# A nanobody against a MafI family immunity protein

The surface this nanobody covers is mostly helical. An acidic stretch, broken by leucine and tryptophan side chains, runs through its middle, with a basic patch on one side and a partly hydrophobic one on the other. It belongs to the target, a MafI family immunity protein from Actinomycetes.

Target sequence: MNHTQYPQYRSRLIELLNDSPITRAKVIQDVRELIVVGEYDLAFDTLCEWIYEDDLPISTAYHARLQELADEMNAVELVQALLEQVKDPK

Starting nanobody: QVQLVESGGGSAQPGGSLRLSCAVSGSTLKKALMGWFRQAPGKQRELVARILRVLDRTNYADSVKGRFTISRDNGWNTVYLQSNSLKPEDSAVYYCNVQYLDDDENSVLDYWGQGTQVTVSS

The predicted pose of the binder on its target:
């Protein structure tokens, strides 16, 4: 991993996890562990996989935060797949 | 009861190929991901390859990229690892892994196979 290419990914991914709709304790633990050891692309993929599999609603603002990292995580298509789960409260 | 049965391990020469298979049975729950990990003597278990249900997205360890390919059958009942251009450092016990969606919101069913030995001569 190149230090100059990954500034503050750890804190950004921790915040994304904390703000996510995920409630499964095992998933939260798995993603957190991947972030701690610096496996940021695996952490991002795991987070998105479980939002997808559990059909969890996300806000437009949350999806935009995923998009901010999508290119850097080679995950543009993954984040696009989550568009159908965007549901803002009335 | 979930069963994961690995096969296809064995001995290879450097530059050779092996195809690992893992047959997964015993649950009708949806699988979120399947994968392969490996553990060499004196080392920690490490991810080799993983396939996710979302878009069949794959993850590979850097050490195997371009040489190993993960795939699955249409029914998510078998996951494969095509291991090409094998090196002595690929020698390890290879473990199949599956995670299921559990109806209980606070759990994930995470299962591991018994392992299959891959030995690449030095």
């Amino acid at each position: 991993m190149n230090h100059t290419q990954y500034p503050q990914y750890r804190s950004r991914l921790i915040e994304l996890l904390n703000d996510s709709p995920i409630t499964r304790a095992k998933v939260i633990q798995d993603v957190r562990e991947l972030i701690v050891v610096g496996e940021y692309d695996l952490a991002f993929d795991t987070l998105c996989e479980w939002i997808y599999e559990d059909d969890l609603p996300i806000s437009t603002a949350y999806h935009a935060r995923l998009q901010e990292l999508a290119d850097e995580m080679n995950a543009v298509e993954l984040v696009q797949a989550l568009l159908e789960q965007v549901k803002d409260p009335k | 009861q979930v069963q994961l049965v690995e096969s296809g391990g064995g001995s290879a020469q450097p530059g050779g190929s092996l195809r690992l298979s893992c047959a997964v049975s015993g649950s009708t729950l949806k699988k979120a991901l399947m994968g392969w990990f490996r553990q060499a003597p004196g080392k920690q278990r490490e991810l080799v390859a993983r396939i996710l249900r979302v878009l069949d997205r794959t993850n590979y360890a850097d050490s195997v990229k371009g040489r190993f390919t993960i795939s699955r059958d249409n029914g998510w009942n078998t996951v494969y690892l095509q291991s090409n251009s094998l090196k002595p450092e690929d020698s390890a016990v290879y473990y199949c892994n599956v995670q299921y969606l559990d109806d209980d919101e606070n759990s994930v069913l995470d299962y591991w196979g018994q392992g299959t030995q891959v030995t690449v001569s030095s």

All structures and effects described here are computed, not measured. Residues are numbered sequentially along each chain, without an antibody numbering scheme. Each variant is built from the reference, the best design so far, and compared with it.

## The CDR2 and CDR3 contacts

The first variant is Leu52Arg/Asp102Glu. Leu52 in CDR2 rests against target Asp45 and Glu49, while Asp102 in CDR3 hydrogen-bonds through its backbone to target Arg24. On this prediction, the pair would make binding weaker. No reliable bound arrangement emerges, so neither change can be singled out.

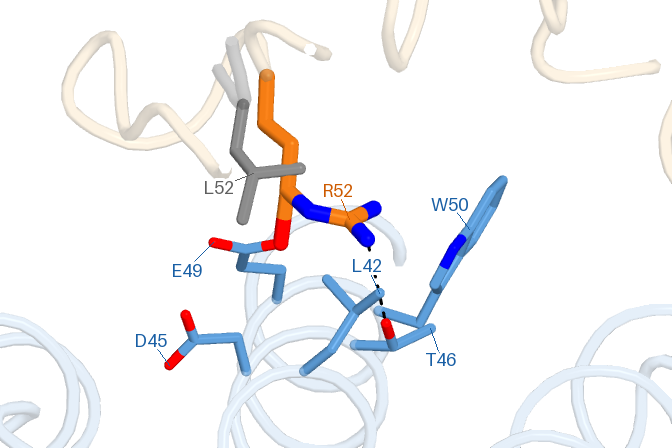
Leu52Arg near target Asp45, Thr46 and Glu49, with the old side chain gray, the new one orange and target residues blue. In every panel, a dashed line is a polar contact in that particular model; a bond that most other predictions lack is treated as absent in the text.

In Asn59Ile/Glu105Asp, Asn59 of CDR2 starts out touching target Leu42 and hydrogen-bonding to Asp45; Glu105 has no lasting contact. Predicted affinity falls sharply. The complex cannot be modelled with confidence. Isoleucine's side chain cannot hydrogen-bond, which may matter, although the second change clouds that reading.

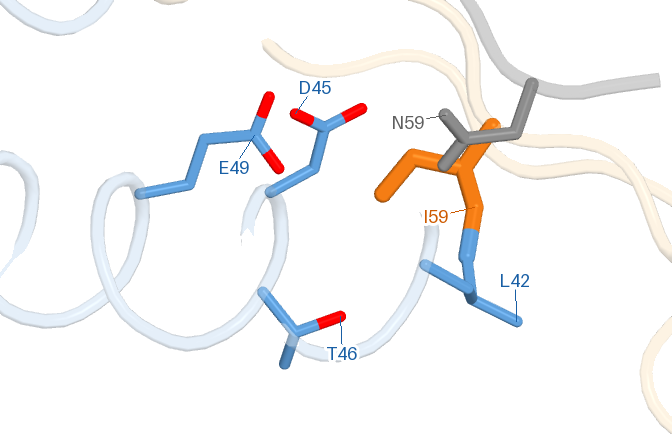
Asn59Ile beside target Leu42 and Asp45.

Leu52Asn/Glu105Lys again replaces the leucine against target Asp45 and Glu49, along with the free glutamate. This variant is predicted to be the stronger binder and becomes the reference. Asn52 only grazes target Glu49, and Lys105 finds no stable partner. Binder Arg50 gains a salt bridge to Glu49, while binder Asp110 stops packing against target Lys26. A small polar residue may suit the acidic helix, and lysine may help the overall charge, but their contributions cannot be separated.

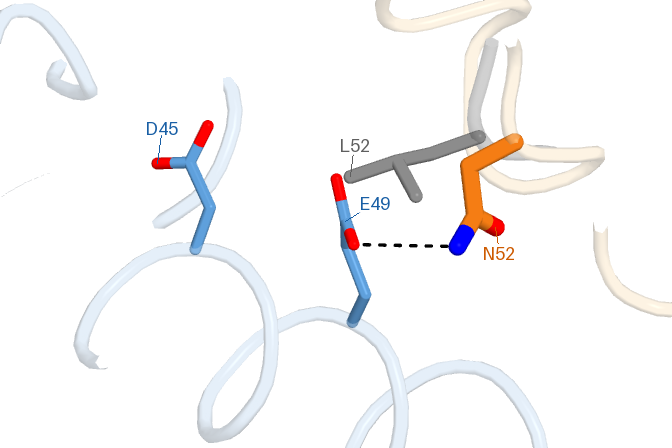
Leu52Asn beside target Asp45 and Glu49.

Asn106Glu/Asp110Glu alters CDR3, where Asn106 hydrogen-bonds to target Thr23 and lies against Arg24, and Asp110 forms a salt bridge with target Lys26. The modelled interaction suffers badly. With no dependable structure to inspect, one can only suggest that longer side chains disturb these close polar contacts.

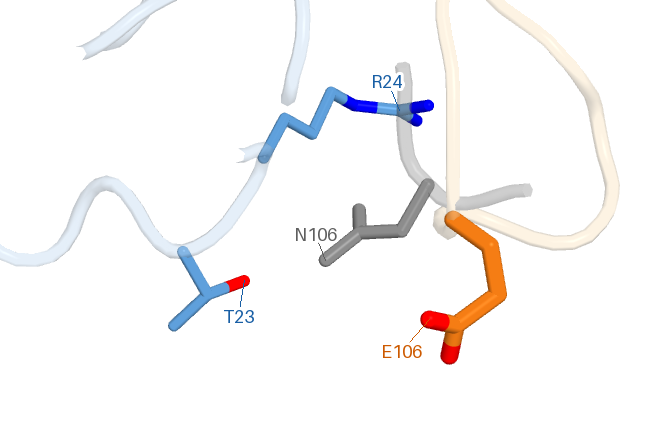
Asn106Glu near target Thr23 and Arg24.

Arg53Tyr replaces a CDR2 residue that touched target Glu53 at the start but has no persistent contact in the reference. On this prediction, binding would be weaker. Tyrosine makes no lasting contact either, and binder Asn106 no longer lies against target Arg24. Losing positive charge near an acidic surface is a possible cause.

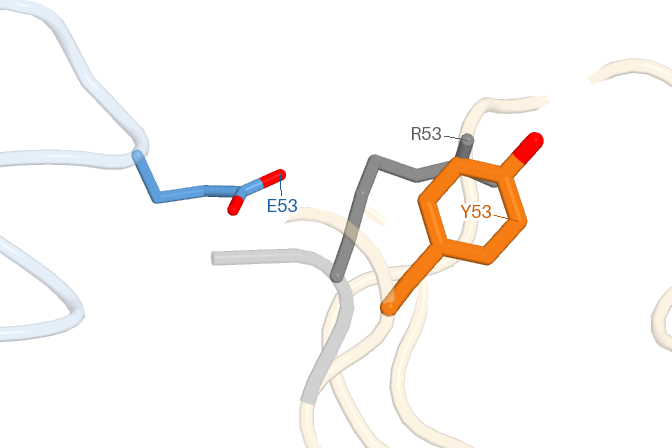
Arg53Tyr near target Glu53.

Next comes Arg57Ile/Gln99Asn. Arg57 in CDR2 forms salt bridges with target Asp45 and Glu49, hydrogen-bonds to the Asn74 backbone and lies along Ala75 and Leu78. Gln99 in CDR3 just brushes target Asp30 and Trp50. Computed affinity declines steeply, and the binder's placement becomes uncertain. Isoleucine probably lacks the reach and hydrogen-bond donor for this site, though Gln99Asn may also contribute.

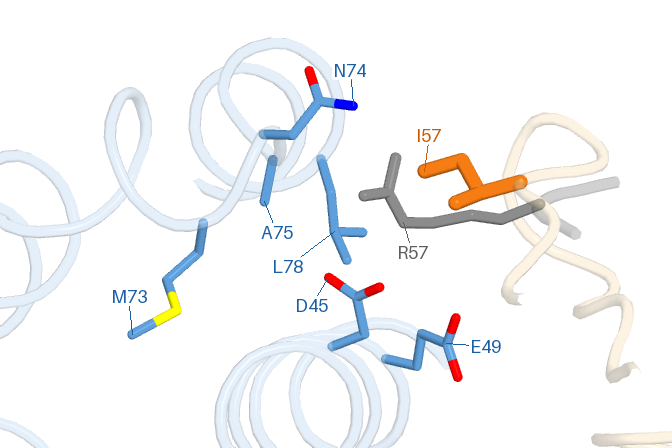
Arg57Ile among target Asp45, Glu49, Asn74, Ala75 and Leu78.

## Around the target's Trp50 and Arg24

Ala32Val changes a CDR1 residue with no consistent target contact in the reference. The variant is expected to bind more strongly and is carried forward. Val32 nestles against target Trp50 and Glu53, so its extra methyl groups probably fill space that alanine leaves open.

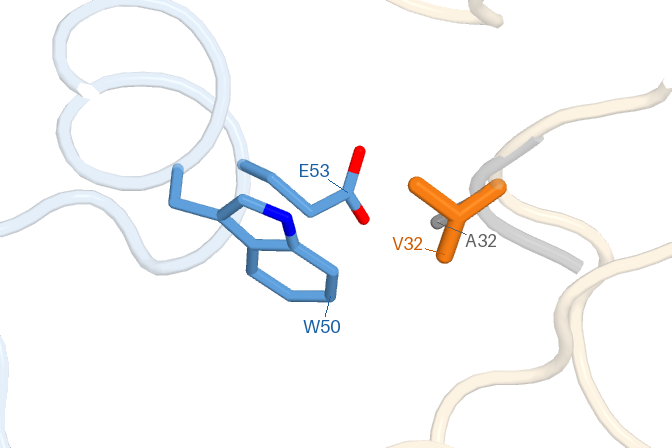
Ala32Val beside target Trp50 and Glu53.

Asp103Asn neutralizes a CDR3 residue that forms a salt bridge with target Arg24 but also sits near the like-charged Asp54. The predicted interaction is essentially unaffected, and Asp103 stays. Asparagine hydrogen-bonds to Arg24, suggesting that the lost attraction and the relieved repulsion roughly cancel.

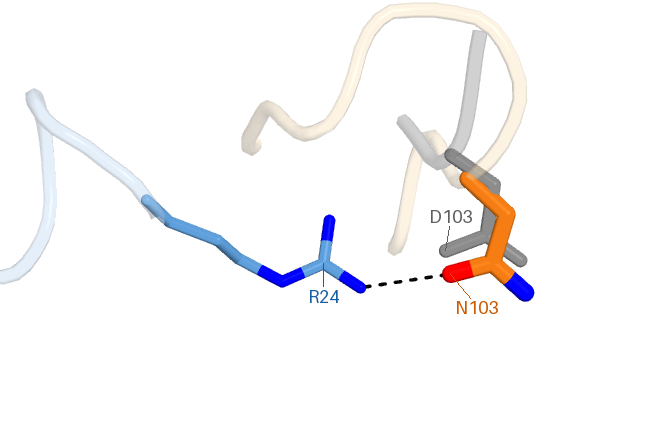
Asp103Asn beside target Arg24.

Leu101Arg replaces a CDR3 leucine lying against target Arg24 and Trp50. On this prediction, it would strengthen binding, and it joins the reference. Arg101 keeps the Trp50 contact, forms salt bridges with target Glu53 and Asp54, and hydrogen-bonds to the Glu53 backbone. These gains apparently outweigh the positive charge of target Arg24 nearby.

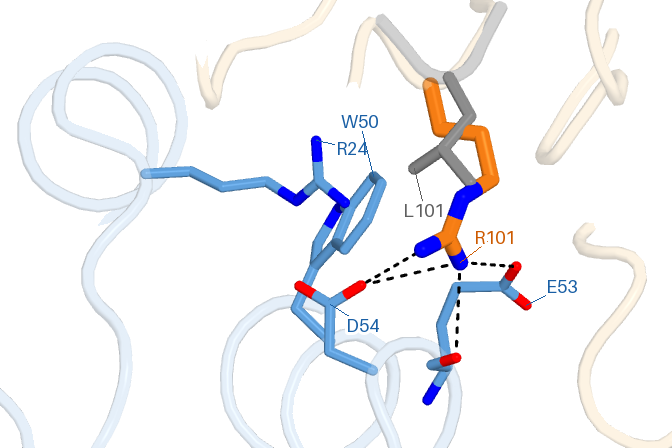
Leu101Arg among target Arg24, Trp50, Glu53 and Asp54.

## Along the target's acidic helix

Asn52Arg changes a residue that now touches and hydrogen-bonds to target Glu49. Predicted affinity declines from the reference. Arg52 forms a salt bridge with Glu49 and a hydrogen bond to target Thr46, but binder Arg50 loses its own bridge to Glu49, and binder Arg57 stops packing against target Asp45. Another long, positive side chain seems to crowd its neighbors.

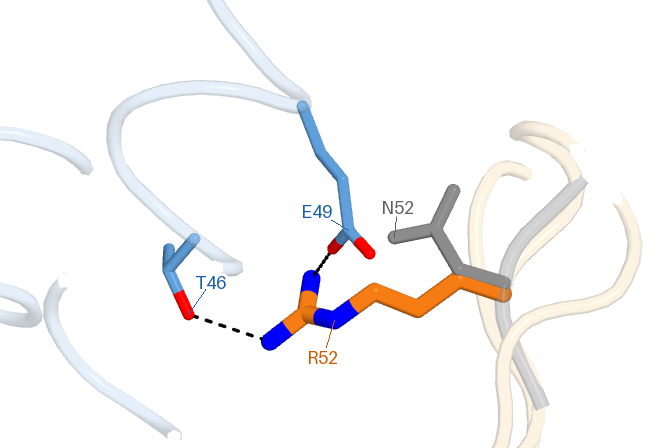
Asn52Arg beside target Thr46 and Glu49.

Asn59Met/Gln99Met replaces the asparagine that meets target Leu42 and Asp45, and the glutamine skimming target Asp30 and Trp50. The variant is modelled as a far weaker binder. Met59 touches target Asp41, Leu42 and Asp45 without a hydrogen bond, while Met99 remains peripheral. Binder Arg50 and Asn52 gain polar contacts with Asp45, and binder Arg57 loses its packing there. The missing hydrogen bond at 59 may be costly, but position 99 could also be responsible.

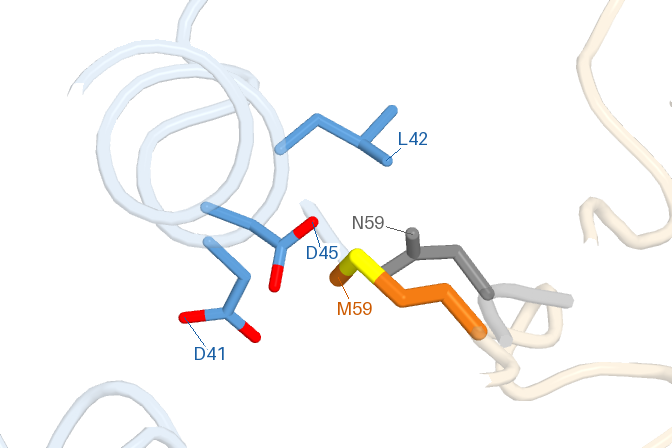
Asn59Met beside target Asp41, Leu42 and Asp45.

Asn52Leu/Asp110Leu changes the asparagine bonded to target Glu49 and an aspartate now close to the like-charged target Asp30. The computed interaction suffers. Leu52 touches Glu49 without hydrogen-bonding, and Leu110 has no stable contact. Binder Arg50 loses its bridge to Glu49 and trades packing on target Leu42 for a bond to its backbone. Binder Leu55 leaves target Leu78, while binder Lys30 and Val32 gain some packing. The result fits a preference for asparagine at 52, without isolating it.

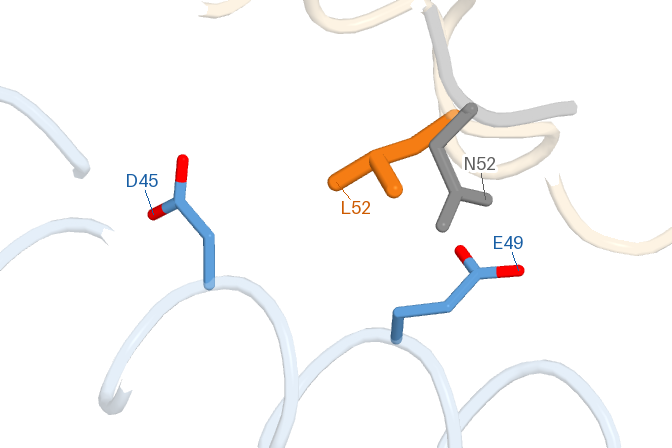
Asn52Leu near target Asp45 and Glu49.

## Charged side chains across the interface

Asp103Asn returns, now with Arg101 present; Asp103 still pairs with target Arg24 and lies near Asp54. On this prediction, binding would be about the same, so the reference stands. A hydrogen bond again replaces the salt bridge, and binder Lys30 and Arg101 gain packing against target Glu53. Charge at 103 appears optional.

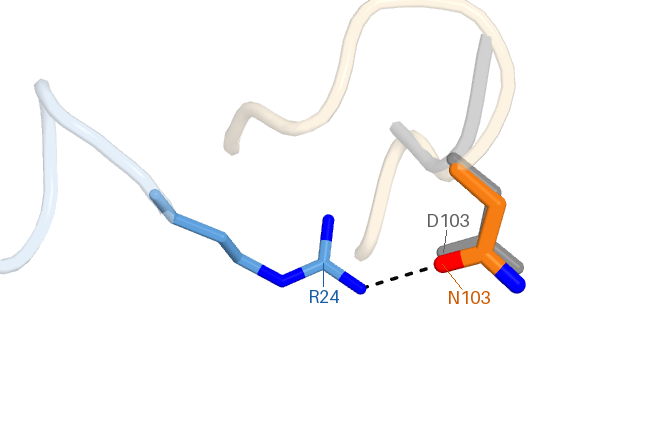
Asp103Asn next to target Arg24.

Arg50Leu removes a CDR2 side chain that touches target Leu42, hydrogen-bonds to Thr46 and forms a salt bridge with Glu49. Predicted affinity shows no real departure from the reference, which keeps Arg50. Leucine retains only the Leu42 contact, and binder Arg57 stops packing against target Asp45. The arginine's polar bonds may do little more than repay the cost of shedding water.

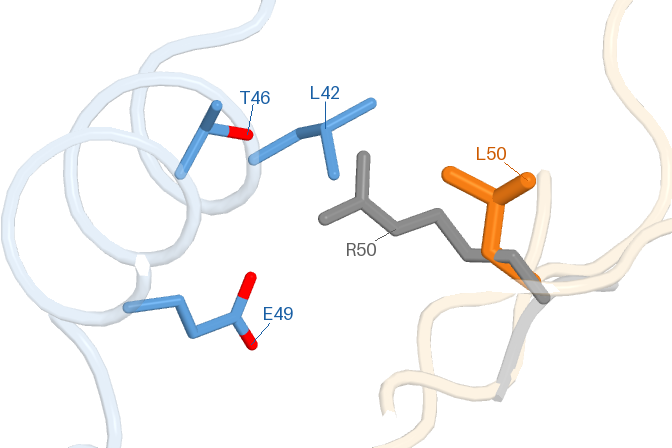
Arg50Leu near target Leu42, Thr46 and Glu49.

Arg101Phe replaces the arginine that rests on target Trp50 and pairs with Glu53 and Asp54. This variant is predicted to be much the weaker binder. No trustworthy complex is obtained. Phenylalanine cannot form those salt bridges, and since leucine was accommodated here, the rigid ring may also fit poorly.

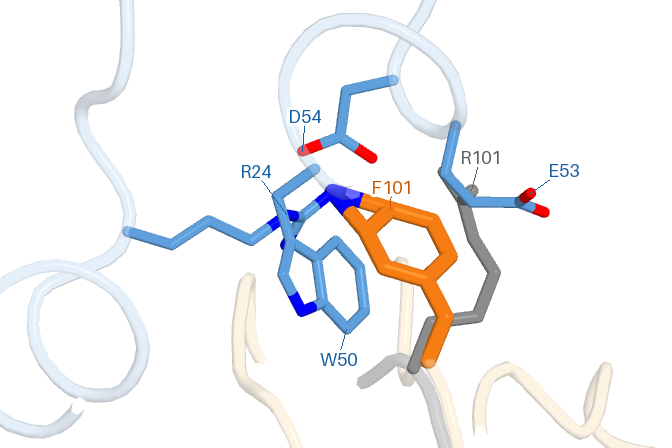
Arg101Phe among target Arg24, Trp50, Glu53 and Asp54.

Arg57Trp changes the residue that spans target Asp45, Ala75 and Leu78, with a salt bridge to Asp45 and a bond to the Asn74 backbone. The modelled interaction is largely unaffected, and Arg57 is kept. Tryptophan hydrogen-bonds to Asp45, preserves the packing and also reaches target Glu77, while binder Arg50 leaves target Leu42. Size and a hydrogen-bond donor seem to matter more here than charge.

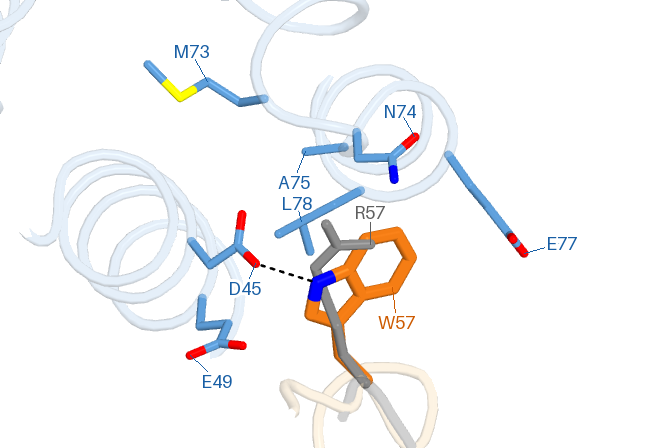
Arg57Trp among target Asp45, Ala75, Glu77 and Leu78.

## The whole interface

The best design carries Ala32Val/Leu52Asn/Leu101Arg/Glu105Lys. It is predicted to bind far more strongly than the starting nanobody, with a confidently modelled interface.

Final nanobody: QVQLVESGGGSAQPGGSLRLSCAVSGSTLKKVLMGWFRQAPGKQRELVARINRVLDRTNYADSVKGRFTISRDNGWNTVYLQSNSLKPEDSAVYYCNVQYRDDDKNSVLDYWGQGTQVTVSS

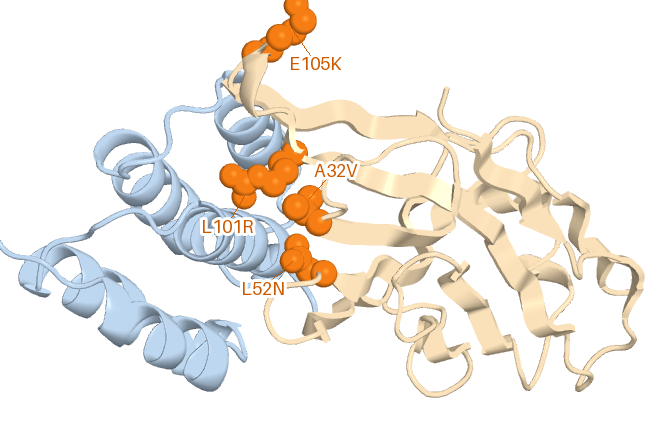
The final complex, with the target pale blue, the binder pale orange and side chains that differ from the start shown as orange spheres.

The predictions favor a binder that encloses target Trp50 and answers the acids beside it: a compact hydrophobic valine at 32, and an arginine at 101 that reaches target Glu53 and Asp54. In CDR2 they favor a small polar residue at 52, facing target Glu49, and a large hydrogen-bond donor at 57, spanning target Asp45 to Leu78. Positions 50 and 103 tolerate the neutral replacements tried.

Arginine at 52, tyrosine at 53 and phenylalanine at 101 are best avoided. Binder Asn59, Gln99, Asp102, Asn106 and Asp110 are safest left alone, though the evidence for each comes only from paired changes. On this acidic surface, the predictions reward positive charge where it has room and an available partner, and penalize it where it displaces its neighbors.